User: The target is a DUF2019 domain-containing protein from Aurantimonadaceae: MRPFNPAKATTEELVDYFAELGLLQEQAEIMSNQSKINRVVRRRFEVVKELKSRDGDALRLLIRYYDHQCAQVRLNAATATLALFPEAARRKIQEIAEWEAGPVALEASMRLHALDEGIFHPV

The starting minibinder, of 65 residues, is: DEEDEEEEDEAFEKELEELANEEFIKFARKMFKKYGGKFGFKGLSEDELWEIFLNRVLNIVAEQQ

Where do they meet?

Advisor: The binder's three helices face a mostly helical site, including target N38, R39 and R42 and a stretch from G102 to H121. All structures and effects of replacements here are inferred from predictions, not measured. Each design builds on the best so far, called the template.

User: What does R56V do?

Advisor: Binder R56, in helix 3, forms a salt bridge with target E29. Predicted affinity rises with valine, and this becomes the template. V56 rests against target E107 and M110, where a compact nonpolar side chain probably fits better.

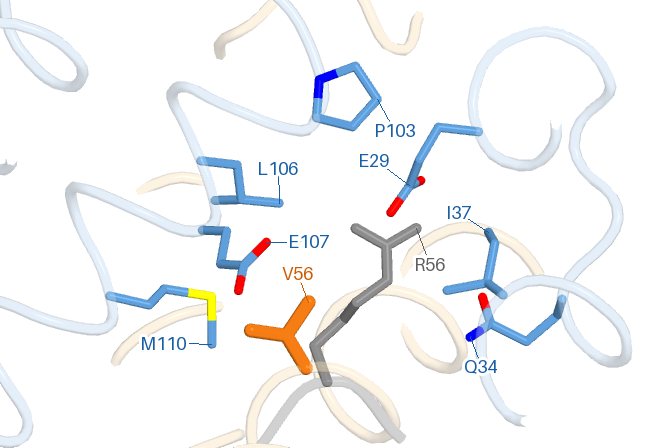
R56V is shown with the old side chain gray, the new one orange, and target residues including E29, E107 and M110 blue. Throughout, dashed lines are the polar contacts of just the one model drawn; the text goes by what most predictions agree on, which may be fewer bonds.

User: And N55Q?

Advisor: Neighbouring binder N55 touches target Q34. The design underperforms in silico and is dropped. Q55 hydrogen-bonds to Q34, but binder F12 and N59 lose contacts with target N38, which may outweigh the gain.

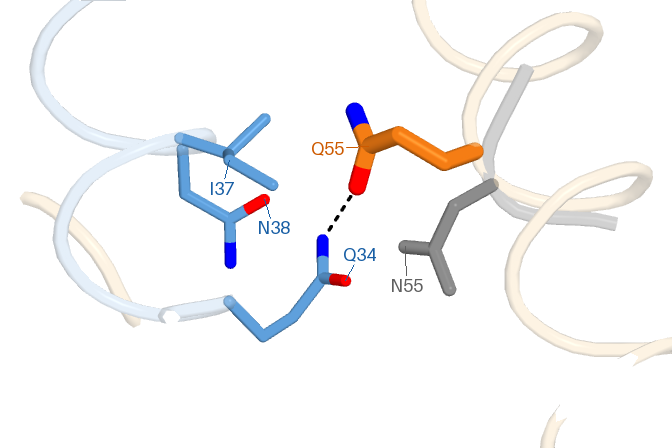
N55Q is shown beside target Q34, I37 and N38.

User: What about E5D?

Advisor: Binder E5, in helix 1, pairs with target R39. Predicted affinity holds level, so E5 stays. Aspartate touches R39 and pairs with target R43, apparently an even trade.

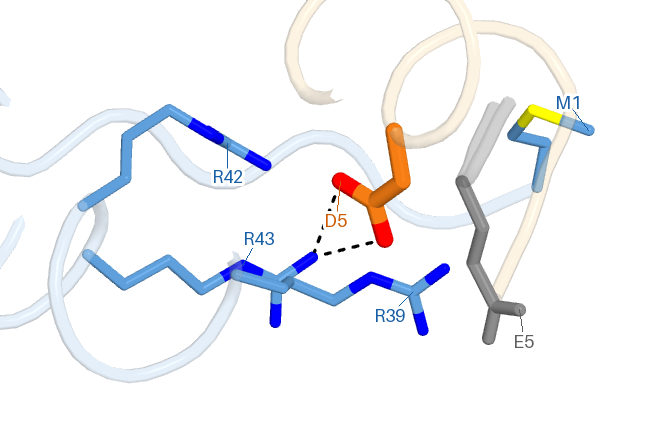
E5D appears with target R39, R42 and R43.

User: How does E8D+F12Q+F27Y fare?

Advisor: In helix 1, E8 has no steady partner and F12 touches target N38 and R42. F27, in helix 2, lies against target H113, A114, E117 and I119. The modelled interface deteriorates sharply, and the template stands. Q12 keeps only R42, Y27 keeps H113 and I119, and D8 remains free. Either lost phenylalanine could be responsible.

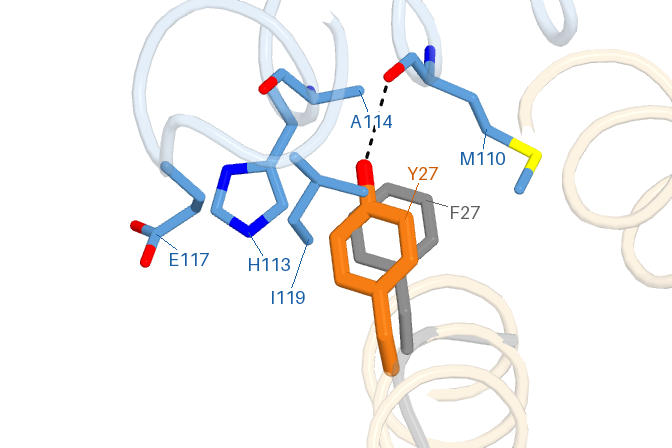
F27Y is shown among target H113, A114, E117 and I119.

User: What about F27I alone?

Advisor: This removes the ring lying against that same target patch. Predicted affinity falls steeply, so F27 stays. Isoleucine reaches only target I119, and binder E23, K30 and K34 lose contacts too, suggesting that the ring seats helix 2.

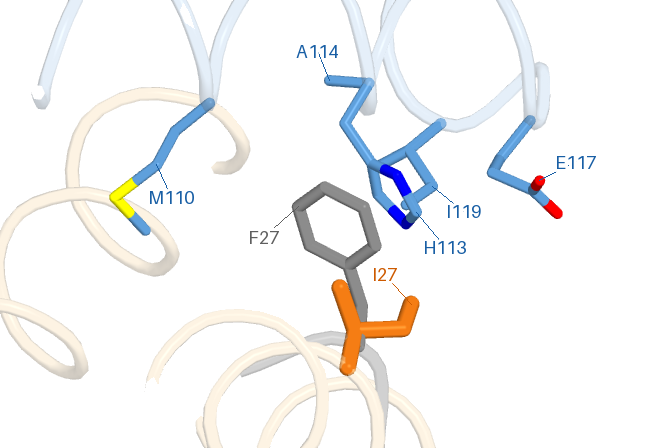
F27I appears with target H113, A114 and I119.

User: And F27W?

Advisor: This enlarges the ring beside target H113 and A114. It is expected to hurt badly and is discarded. The binder cannot be placed reliably, so contacts offer no explanation, though the patch may suit phenylalanine's particular shape.

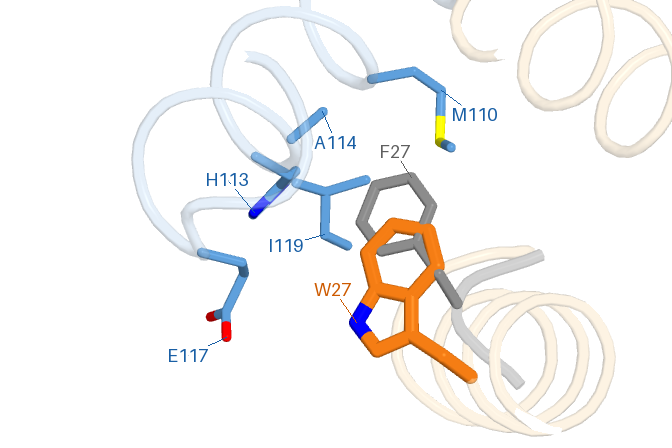
F27W is drawn near target H113, A114 and I119.

User: What happens with F24N?

Advisor: Binder F24, in helix 2, touches target I119. The design outperforms the template in silico and takes its place. N24 has no lasting target contact, but binder E2, E8 and E13 gain contacts with target R39, R42 and N38, respectively. The benefit may be indirect, through a better-seated helix 1.

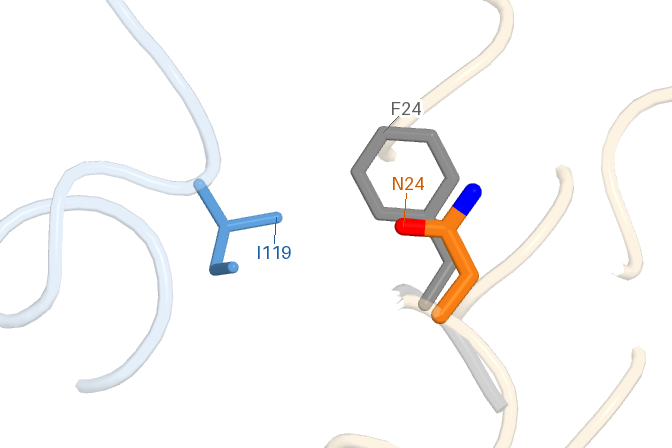
F24N is shown beside target I119.

User: And E2D+E23R+N59E?

Advisor: Binder E2 pairs with target R39, E23 grazes target I119, and N59, in helix 3, hydrogen-bonds to target N38 and touches V41. Predicted affinity is about the same, and none is kept. D2 loses its salt bridge, R23 leans on I119 and E59 retains only V41, so gains and losses may cancel.

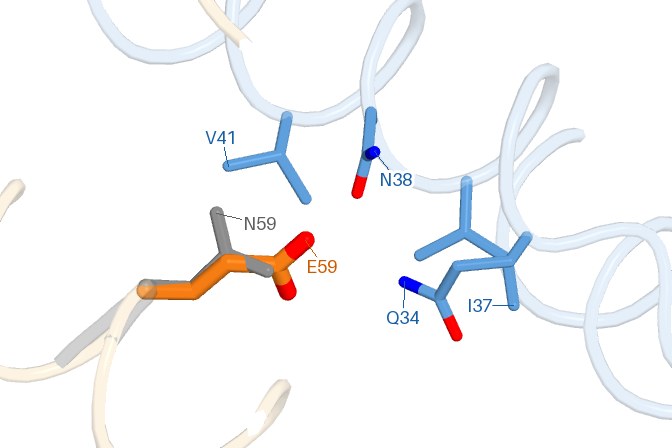
N59E appears with target N38 and V41.

User: What does E6Q+E8K+N59L do?

Advisor: Binder E6 brushes target R39, while E8 now pairs with target R42 but sits near the like-charged E46. Binder N59 meets target N38 and V41. The modelled interface improves, and all three enter the template. K8 forms a salt bridge with E46 despite lying near R42, L59 rests on V41, and Q6 has no steady partner. The new charge pairing and nonpolar contact are plausible causes, but neither is isolated.

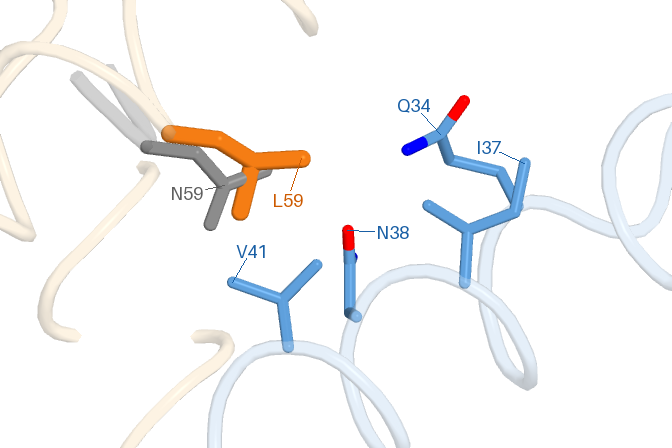
N59L is shown with target I37, N38 and V41.

User: How about K34L+K38R+E51N?

Advisor: Binder K34, in helix 2, lies against target H113; K38 in the loop and E51 in helix 3 have no steady partners. The design ties in silico, leaving the template unchanged. L34 only skims H113, and the other two stay free, which may explain the indifference.

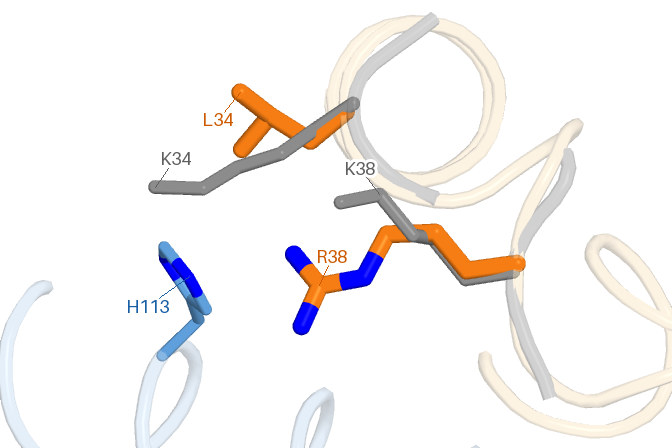
K34L+K38R is drawn with target H113.

User: And K34L+K38R+V57T?

Advisor: Alongside the same lysines, this changes V57 in helix 3, which touches target M110. Predicted affinity hardly moves, and nothing carries forward. L34 and T57 only graze H113 and M110, suggesting that the original contacts contribute little.

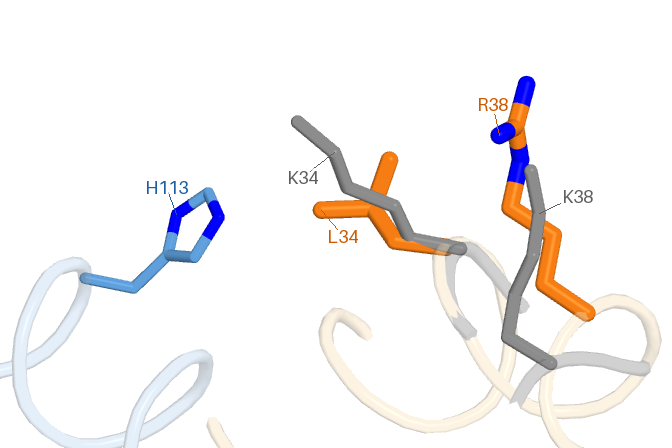
K34L+K38R appears beside target H113.

User: What does E22P do?

Advisor: Binder E22, in helix 2, makes no lasting target contact. The replacement is expected to be neutral and is not kept. Proline also stays off the target; it often disrupts helices but seems tolerated here.

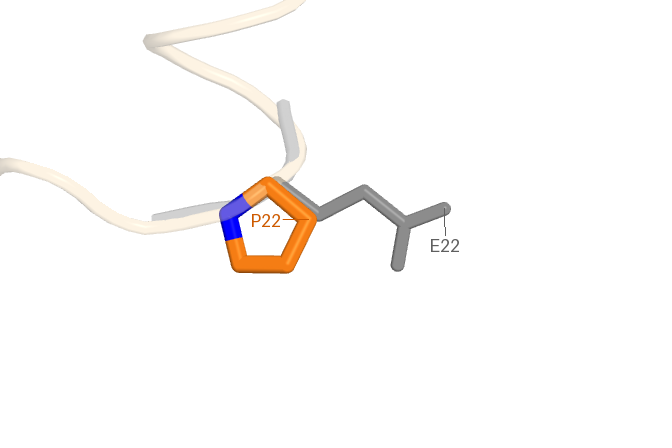
E22P is shown with no target residue near enough to draw.

User: What about L16R+F39M+V57M?

Advisor: Binder L16, in helix 1, touches target N38, and V57 meets target M110. In the binder's loop, F39 lies against target A105, L106 and S109, with a backbone hydrogen bond to G102. The design underperforms badly in silico and is dropped. R16 still touches N38, but M39 loses S109 and the backbone bond, and M57 scarcely reaches M110. A loosened loop is plausible, though no single replacement can be blamed.

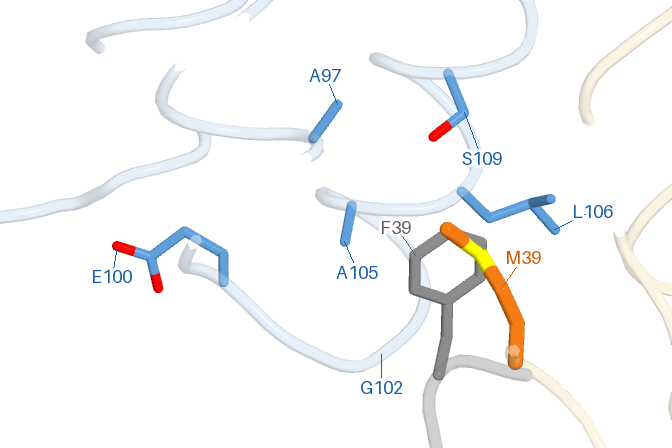
F39M appears with target G102, A105, L106 and S109.

User: And V57T alone?

Advisor: Binder V57 rests on target M110. Predicted affinity is essentially unchanged, so valine stays. Threonine makes only glancing contact, but its similar shape may be enough.

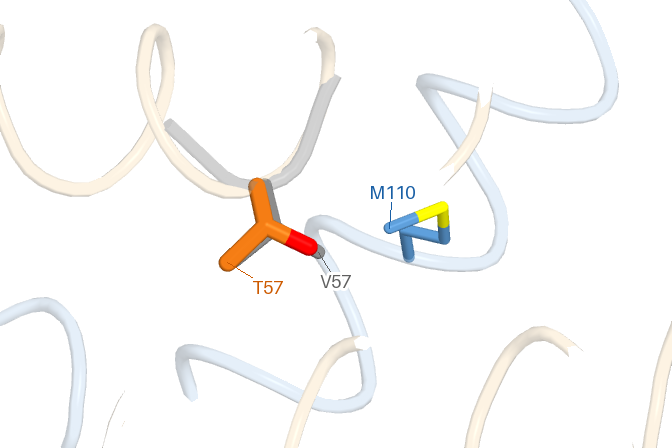
V57T is shown beside target M110.

User: And K38R alone?

Advisor: Binder K38 has no steady target partner. The modelled interface is comparable, and the template stands. Arginine keeps the charge and also stays free, which probably explains this.

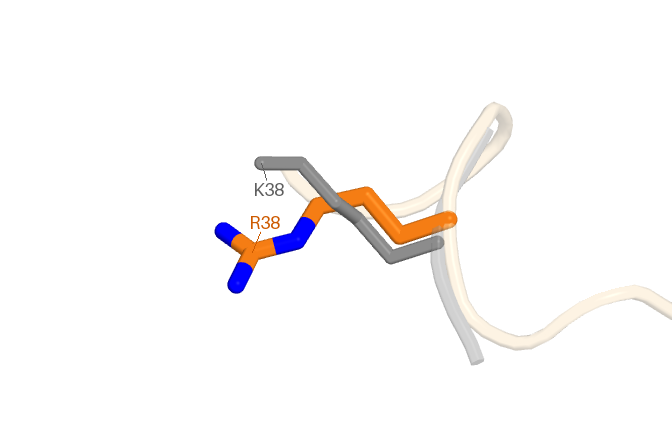
K38R is drawn without any nearby target residue.

User: What does N55Q do on this template?

Advisor: Binder N55 still touches target Q34. This time the design draws level in silico, and it is not kept. Q55 also touches Q34. The earlier penalty may have depended on binder N59, whose hydrogen bond to target N38 is no longer there to lose.

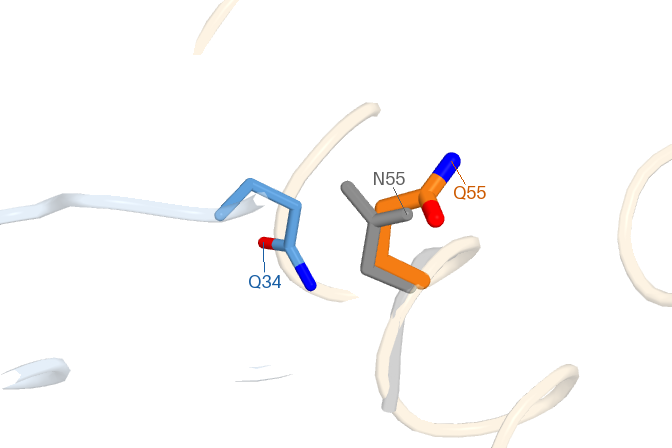
N55Q appears beside target Q34.

User: What about E63L?

Advisor: Binder E63, in helix 3, touches target F45 and F120 and forms a salt bridge with R111. Predicted affinity falls sharply, so glutamate stays. Leucine keeps only F45, and binder Y35 loses its hold on target H113. The missing charge pair is a likely cause.

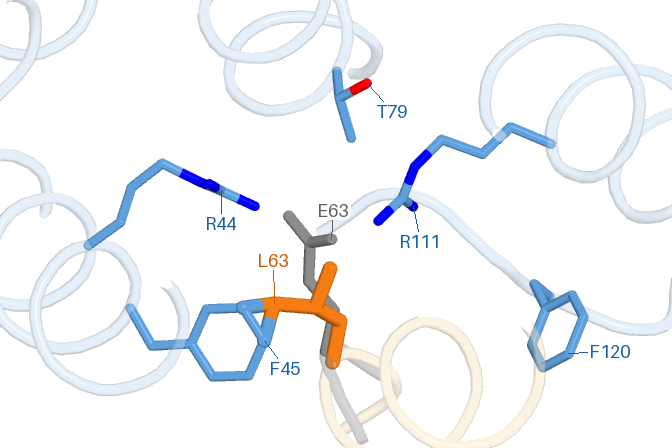
E63L is shown with target F45, R111 and F120.

User: Which design is best overall?

Advisor: The one carrying E6Q+E8K+F24N+R56V+N59L far outperforms the start in silico, with a confidently predicted interface: DEEDEQEKDEAFEKELEELANEENIKFARKMFKKYGGKFGFKGLSEDELWEIFLNVVLLIVAEQQ

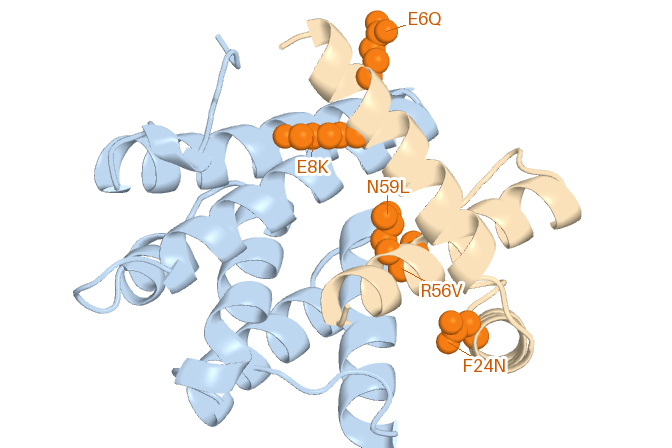
The whole complex shows the target in pale blue and the binder in pale orange, with side chains changed from the start as orange spheres.

User: What does this target want from a binder?

Advisor: The predictions most clearly favor phenylalanine at binder position 27, against target H113, A114 and I119, and glutamate at 63, opposite target R111. They prefer compact, nonpolar valine to arginine at 56, beside target M110, and asparagine to phenylalanine at 24.

With less certainty, since the evidence comes from combined replacements, they favor binder F12 and F39, leucine at 59 against target V41, and lysine at 8 near target E46. Acidic residues in helix 1 complement target R39, R42 and R43 in the model.

They argue against isoleucine or tryptophan at 27, possibly tyrosine too, and against leucine at 63. The replacements tried at binder positions 22, 34, 38 and 51 make little predicted difference.